Substitutions in a minibinder against a Deinococcus endonuclease domain-containing protein

The target is an endonuclease domain-containing protein from Deinococcus, possibly a single domain of it.

Target sequence: MKARGHKPRIRGGNGQGLTAPQAALWVELWQLTGVEWIPEHPIKTGLRQRGCPRVYKVDLAHPTLRLAVECDGPSHKSLSQQAQDRKKEAILSSLGWQVLRFSNREIMENTAACARAAWSTTLK

Starting binder sequence: QISARAFRRFLRRVFRAFREADEQGRDPEAAFEAVYEEFAEEFGPGEADEFVAVVMPSFERFLERWRERRRRQ

Predicted starting complex, target first:
Amino acid sequence: MKARGHKPRIRGGNGQGLTAPQAALWVELWQLTGVEWIPEHPIKTGLRQRGCPRVYKVDLAHPTLRLAVECDGPSHKSLSQQAQDRKKEAILSSLGWQVLRFSNREIMENTAACARAAWSTTLK
Amino acid sequence: QISARAFRRFLRRVFRAFREADEQGRDPEAAFEAVYEEFAEEFGPGEADEFVAVVMPSFERFLERWRERRRRQ
Repeated sequence: MKARGHKPRIRGGNGQGLTAPQAALWVELWQLTGVEWIPEHPIKTGLRQRGCPRVYKVDLAHPTLRLAVECDGPSHKSLSQQAQDRKKEAILSSLGWQVLRFSNREIMENTAACARAAWSTTLK
Repeated sequence: QISARAFRRFLRRVFRAFREADEQGRDPEAAFEAVYEEFAEEFGPGEADEFVAVVMPSFERFLERWRERRRRQ
């Protein structure tokens, strides 16, 4: 029997959660911009072709400005994953989204700098 | 890993408490502590401590900026 019986139930699902770097960056973005960014935000592609995703999910989104931030997992990616990332970014760009990507290492070294870099793309 | 739903709720409570404290001229540290206690009671201190550990560096910077602005007034 698990020793979880004394803890109150958590509202909502416990399936996919934020990693610590994702959560830290979310706090910095929210604090810097003054608005809640949306975690795991779905973006409809509008594509109706077979083999094309109908929806992409981004780690953190500012939907009004169409600014997305992706937090990379492990420090390296396969060639296949890199290609899928480029396809995702190209499609999101065609929909008017800007996508910024930070590694977990970059985020943990200086989370506030990552947030400022993402936000600065809207201030030019 | 941190539940996105629980963490979002925690942050909304924190930002709401900060806004209310700022409007009243109160230091937001007490407001943050109150939100922590509320969240720890509802979800348990273990999860609440994890949320605090994630936000503490950003909260410290926010508090410093808030106190600086208040000194100018």

The structures here are computed, and every statement about binding is a prediction from a modeled interface, not a measurement.

The first variant combines p.Gly46Glu and p.Val54Ile, both in the binder's third helix, and its predicted affinity is much higher. Neither glycine nor glutamate at position 46 makes a lasting target contact. Ile54 rests on the target's Ala23 and Ala24, as valine did. Its extra carbon may cover those small side chains better, while glutamate may steady the helix, but the two effects cannot be separated. Both are carried forward.

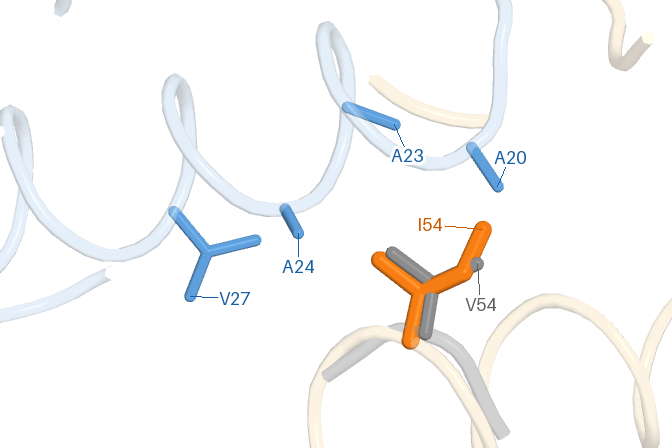
The p.Val54Ile site, with the old side chain in gray, the new one in orange and target Ala20, Ala23, Ala24 and Val27 in blue. The close-ups each come from a single predicted structure, whose polar contacts are dashed; the text goes by what most predictions agree on, which may be fewer bonds.

With p.Leu11Phe in the first helix and p.Phe62Trp in the third, the binder is far less likely to bind, by the model. Leu11 sat against target Trp26, Val27 and Trp30, while Phe62 only grazed target Gln31. The variant has no reliable placement on the target. Both side chains grow, so crowding is plausible, though either could be responsible.

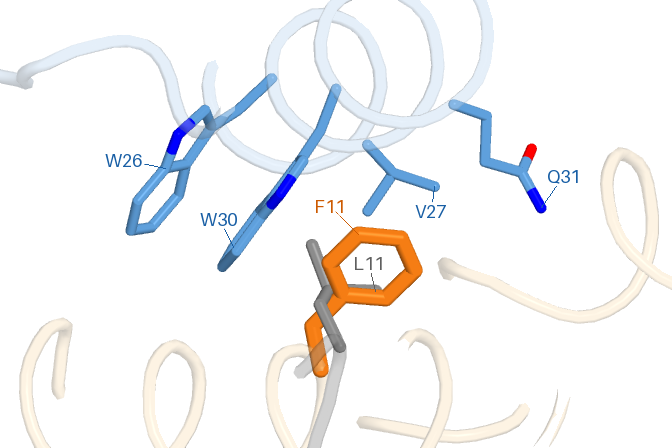
The p.Leu11Phe site with target Trp26, Val27, Trp30 and Gln31.

In the binder's N-terminal loop, p.Ile2Leu sharply lowers predicted affinity. The backbone hydrogen bond to target Leu18 survives, but the packing against that residue goes. Isoleucine branches at its beta carbon and may better suit an extended backbone here, although the contact change is small for so large an effect.

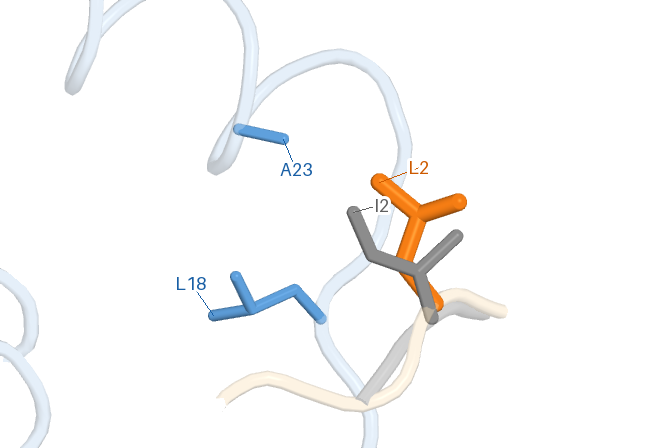
The p.Ile2Leu site with target Leu18 and Ala23.

The substitution p.Ser58Ala, in the third helix, is predicted to be harmless. Serine's hydrogen bond to target Glu28 disappears, and alanine shows a backbone hydrogen bond with target Gln31 instead. The hydroxyl seems dispensable, but with no gain, serine stays.

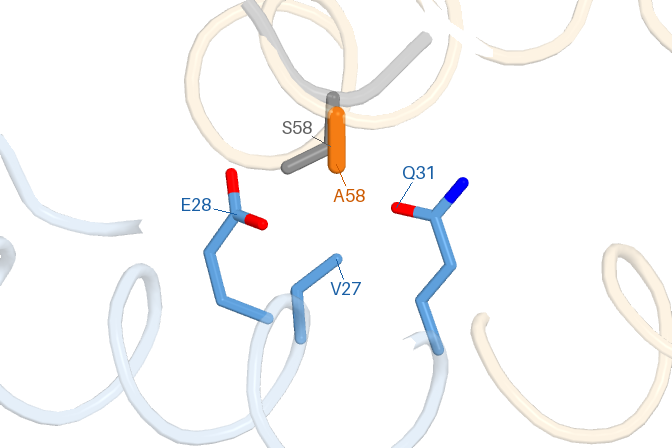
The p.Ser58Ala site with target Val27, Glu28 and Gln31.

Predicted affinity decreases steeply with p.Arg8Tyr in the first helix. Arginine lay against target Trp26 and formed a salt bridge with target Glu36, and with tyrosine the model cannot settle on a bound arrangement. A rigid, neutral ring probably cannot replace a flexible chain that both covers an indole and delivers a positive charge.

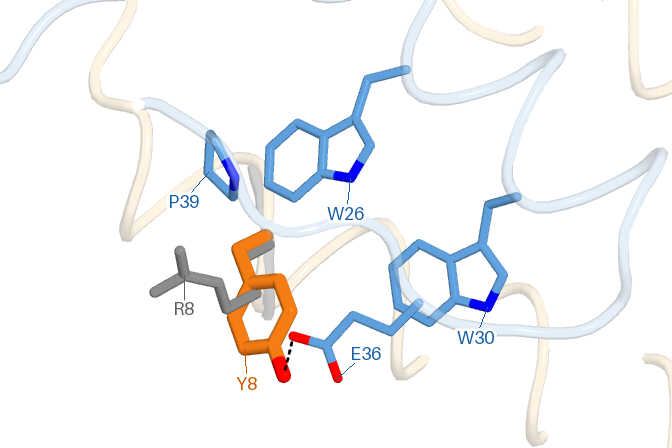
The p.Arg8Tyr site with target Trp26, Trp30, Glu36 and Pro39.

The variant p.Leu11Met is predicted to bind much worse. Methionine keeps target Val27 and Trp30 but loses Trp26, and the backbone hydrogen bond between binder Ala4 and target Gln16 also goes. Being hydrophobic is apparently not enough here.

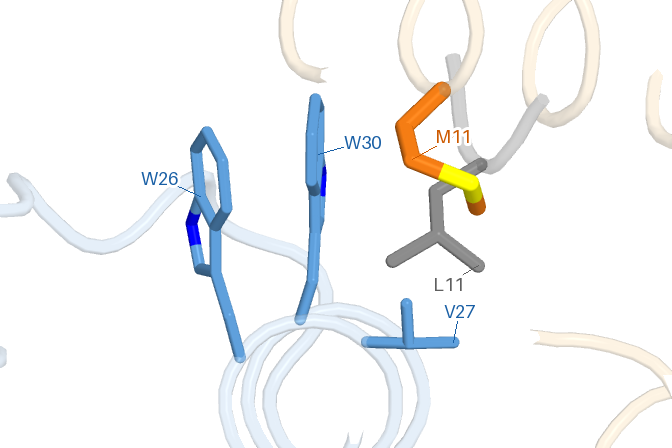
The p.Leu11Met site with target Trp26, Val27 and Trp30.

At the same position, p.Leu11Ile gives a much lower predicted affinity. It too holds target Val27 and Trp30 while giving up Trp26, and binder Ala4 again loses its bond to target Gln16. Since isoleucine and leucine are isomers, this points to shape, and probably to reaching Trp26. Leucine stays.

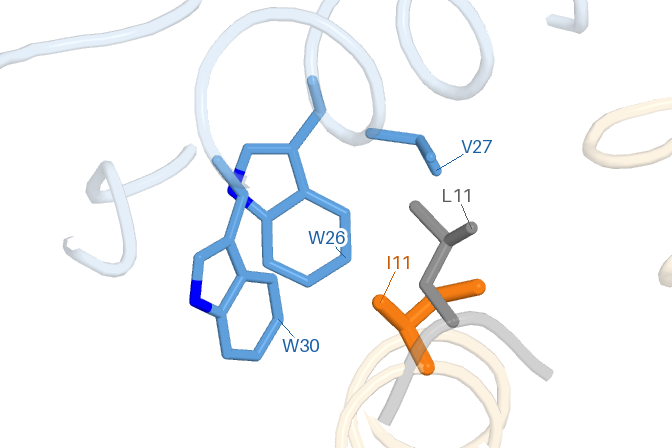
The p.Leu11Ile site with target Trp26, Val27 and Trp30.

Near the start of the first helix, p.Ala4Ile increases predicted affinity substantially. Alanine touched target Gln16 and Leu18, with a backbone hydrogen bond to the former. Isoleucine keeps Leu18 and reaches target Gly17, Pro39 and Glu40, apparently filling space between two loops. That seems to outweigh losing the Gln16 bond, the contact of binder Gln1 with target Leu18, and the bond from binder Ser58 to target Glu28. Ile4 joins the best design so far.

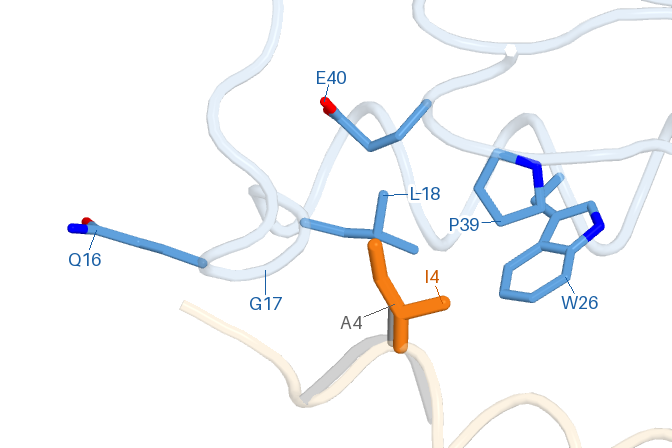
The p.Ala4Ile site with target Gln16, Gly17, Leu18, Trp26, Pro39 and Glu40.

Going on to p.Ile4Leu leaves predicted affinity about the same. Leucine shares target Leu18 and Pro39 with isoleucine and trades Gly17 and Glu40 for Gln16 and Trp26, while binder Gln1 regains target Leu18. The site seems to accept either aliphatic shape, and isoleucine is retained.

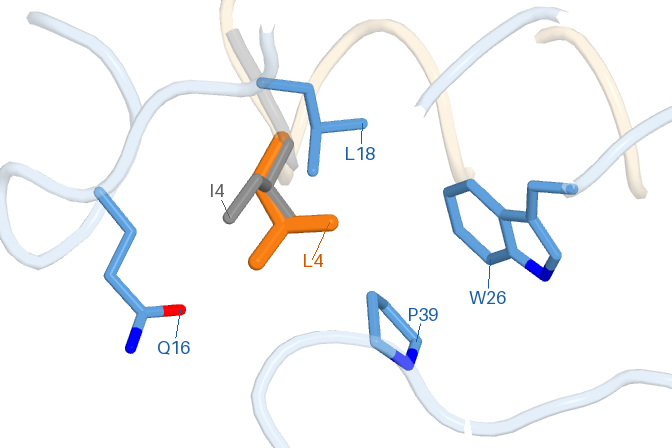
The p.Ile4Leu site with target Gln16, Leu18, Trp26 and Pro39, the old binder superposed on the new pose.

With p.Phe7Leu, in the first helix, predicted affinity is lower. The ring spanned target Ala23, Trp26 and Val27, whereas leucine reaches only Trp26. Binder Gln1 and Ile4 pick up target Arg11 and Trp26, respectively, but binder Ile2 loses target Leu18 and binder Ile54 loses target Ala24. Leucine is probably too small to cover this face of the target helix.

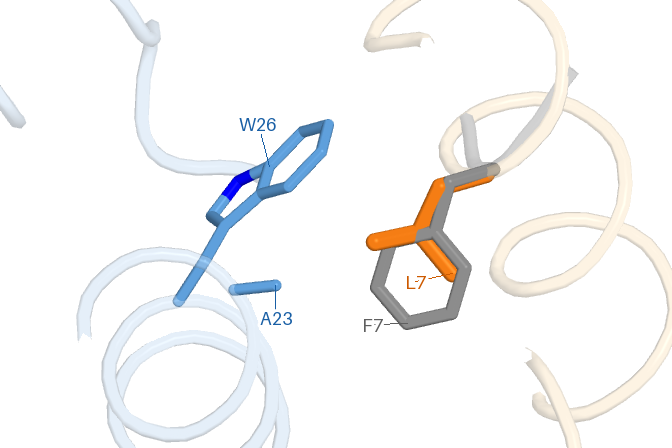
The p.Phe7Leu site with target Ala23 and Trp26, the old binder superposed on the new pose.

Predicted affinity hardly moves with p.Arg65Ser in the third helix. Arginine only brushed target Gln31, serine makes no persistent contact, and binder Ile4 loses target Glu40. Position 65 looks peripheral, and the substitution is not kept.

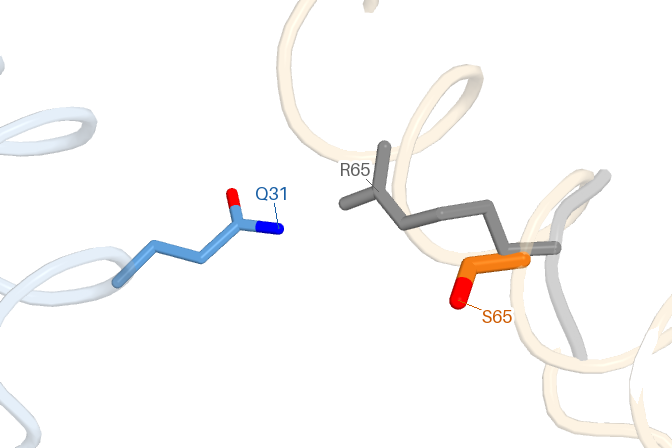
The p.Arg65Ser site with target Gln31.

Also in the third helix, p.Glu50Gln is predicted to be harmless. Neither residue engages the target steadily, so the charge seems to matter little. Binder Ile2 exchanges target Leu18 for Ala20 at no apparent cost. Glutamate stays.

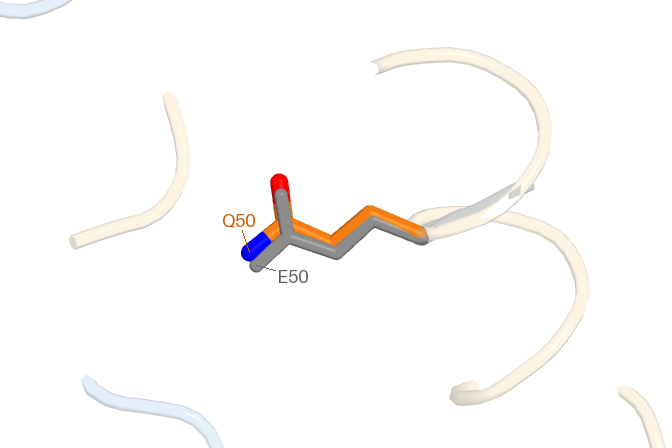
The p.Glu50Gln site, the old binder superposed on the new pose, with no target residue near enough to draw.

The variant p.Phe7Tyr is much less likely to bind, by the model. Tyrosine still touches target Ala23 and Trp26 and hydrogen bonds to the Ala23 backbone, but it loses Val27 and the binder shifts. Binder Ile2 comes off target Leu18, while binder Ile4 gains target Trp26 and binder Ser58 bonds to target Glu28. The hydroxyl seems to be accommodated only by moving the ring, so extra hydrogen bonds need not mean a better fit.

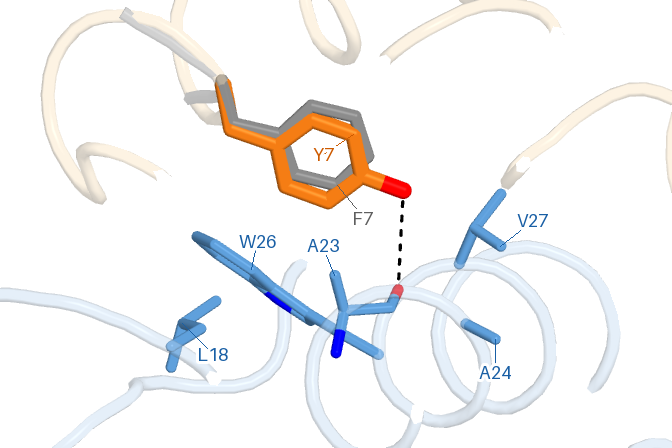
The p.Phe7Tyr site with target Leu18, Ala23, Ala24, Trp26 and Val27, the old binder superposed on the new pose.

Back in the N-terminal loop, p.Ile2Thr is predicted to be very harmful. Both the backbone hydrogen bond and the packing with target Leu18 vanish, leaving threonine just skimming target Arg11. The binder moves, so that its Ile4 loses target Pro39 and its Glu50 and Ala53 meet target Arg9 and Pro8. Threonine is beta-branched and leucine is hydrophobic, which suggests that this position needs both properties together.

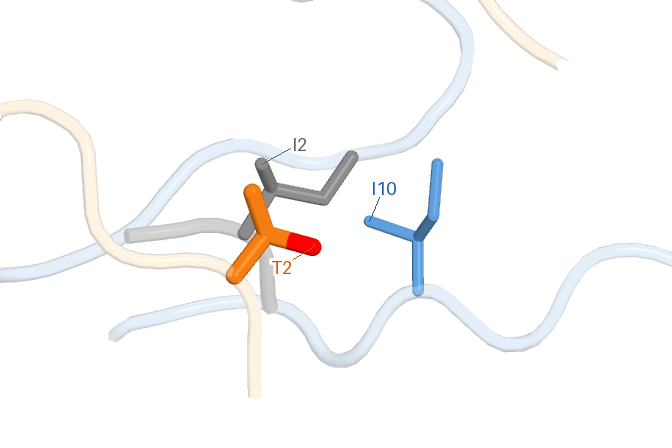
The p.Ile2Thr site with target Ile10, the old binder superposed on the new pose.

With p.Leu11Lys, predicted affinity is essentially unchanged. Unlike methionine and isoleucine, lysine keeps target Trp26 along with Val27 and Trp30, presumably through its methylenes, and it adds a salt bridge to target Glu36. Binder Arg8 loses its own bridge to Glu36, however, and binder Arg12 loses target Trp30. Binder Ile4, Phe15 and Ile54 gain target Trp26, Val27 and Ala20, respectively. The gains and losses seem to cancel, and leucine remains.

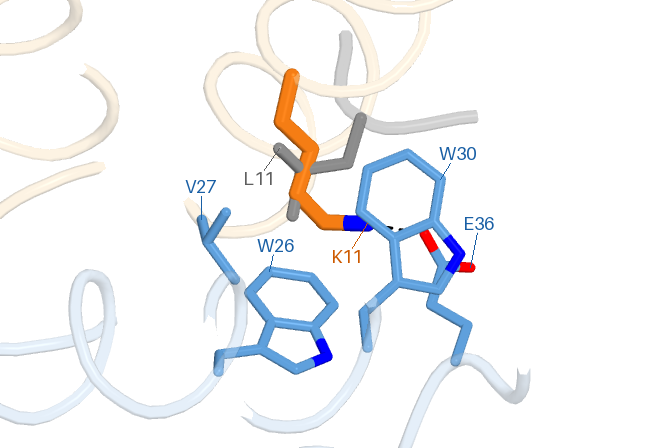
The p.Leu11Lys site with target Trp26, Val27, Trp30 and Glu36.

Predicted affinity falls a long way with p.Ile54Lys. The contact slides from target Ala23 and Ala24 to Ala20 and Ala23. Lysine finds no acidic partner here, and a charge is probably costly against a patch of methyl groups.

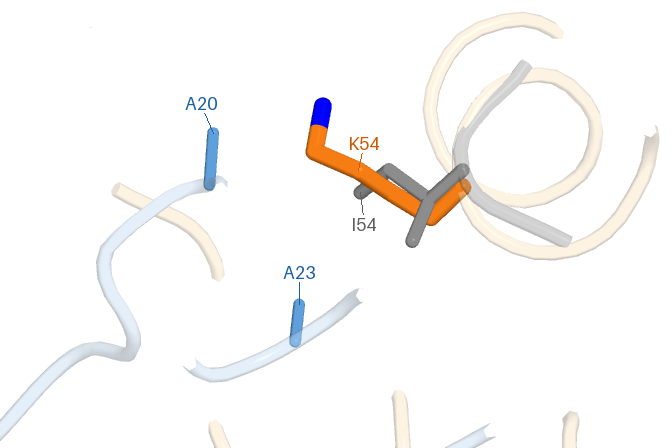
The p.Ile54Lys site with target Ala20 and Ala23, the old binder superposed on the new pose.

The variant p.Ile4His is predicted to bind far worse. Histidine keeps target Leu18 and Pro39 but loses Gly17 and Glu40, without the replacement contacts that leucine found. A flat, polar ring likely fills this space less well than a branched hydrocarbon.

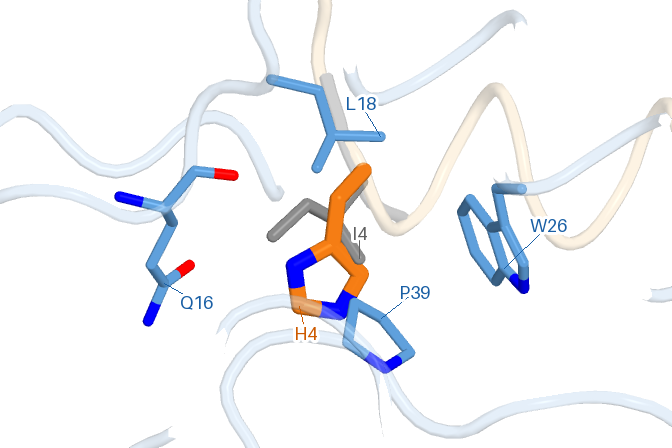
The p.Ile4His site with target Gln16, Leu18, Trp26 and Pro39, the old binder superposed on the new pose.

Together, p.Phe15Pro in the first helix and p.Arg61Ile in the third greatly decrease predicted affinity. Phe15 lay on target Trp30 and Gln31, and Arg61 formed a salt bridge with target Glu28. Neither replacement holds a target contact, and proline may also distort its helix. Binder Ile2 loses target Leu18, and new contacts from binder Ile4 to target Trp26 and from binder Ser58 to target Glu28 do not compensate. The cost cannot be divided between the two substitutions.

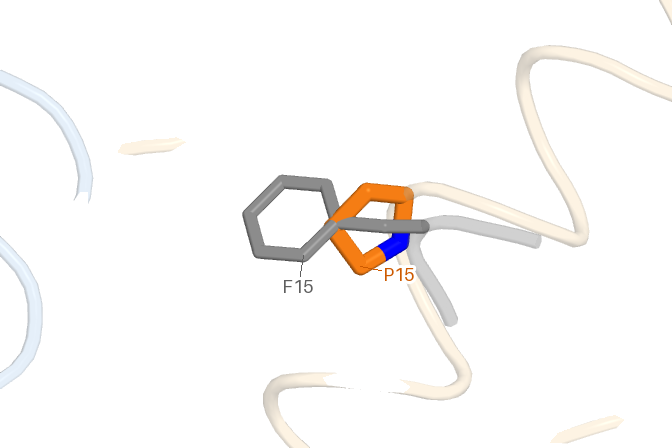
The p.Phe15Pro site, the old binder superposed on the new pose, with no target residue near enough to draw.

Farther along the first helix, p.Phe18Gln is predicted to be helpful. Phenylalanine had no stable contact with the target, whereas glutamine hydrogen bonds to target Gln31. Binder Ile2 also moves its packing from target Leu18 to Ala20. The gain plausibly comes from pairing two amides at the edge of the interface, and Gln18 is kept.

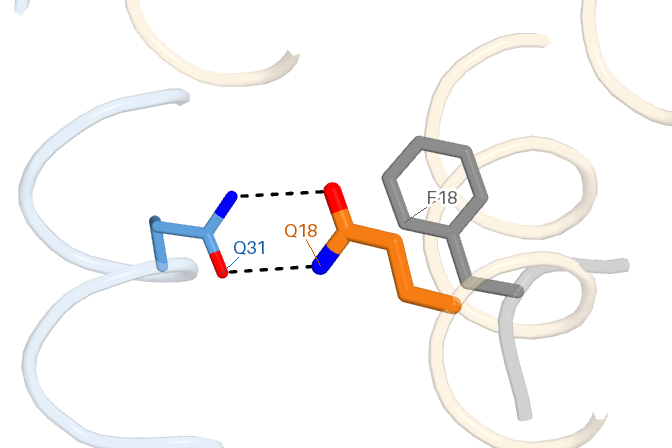
The p.Phe18Gln site with target Gln31.

The best design overall therefore carries p.Ala4Ile, p.Phe18Gln, p.Gly46Glu and p.Val54Ile. Its modeled interface is confident, and its predicted affinity is much higher than that of the starting binder.

Final binder sequence: QISIRAFRRFLRRVFRAQREADEQGRDPEAAFEAVYEEFAEEFGPEEADEFVAIVMPSFERFLERWRERRRRQ

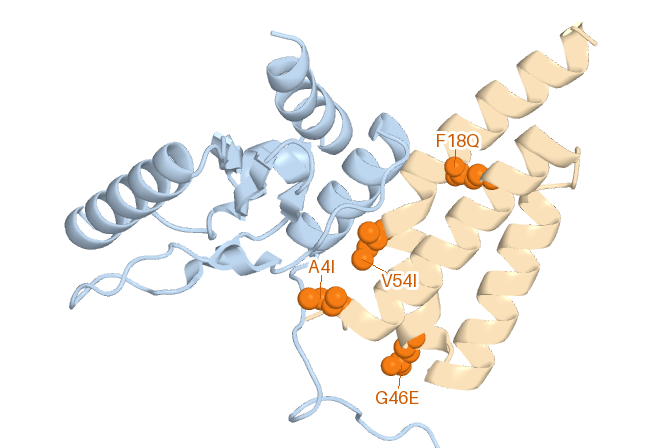
The final complex, with the target in pale blue, the binder in pale orange and the side chains that differ from the start as orange spheres.

The predictions favor a binder that closely covers the target's helical patch of Ala23, Ala24, Trp26, Val27 and Trp30. On the binder, that means phenylalanine at 7, a side chain at 11 that reaches both tryptophans (leucine or lysine), and a nonpolar residue such as isoleucine at 54. Toward the target's loops, they favor isoleucine at 2, its backbone bonded to target Leu18, and isoleucine or leucine at 4, between target Leu18 and Pro39.

Around this core, the favored design has binder Arg8 and Arg12 paired with target Glu36, and binder Gln18 bonded to target Gln31. It also keeps binder Phe15 on target Trp30 and binder Arg61 on target Glu28, though these were only changed together. Binder positions 50, 58 and 65 tolerate the substitutions tried. The predictions argue against leucine or threonine at 2, histidine at 4, leucine or tyrosine at 7, tyrosine at 8, methionine or isoleucine at 11, and lysine at 54.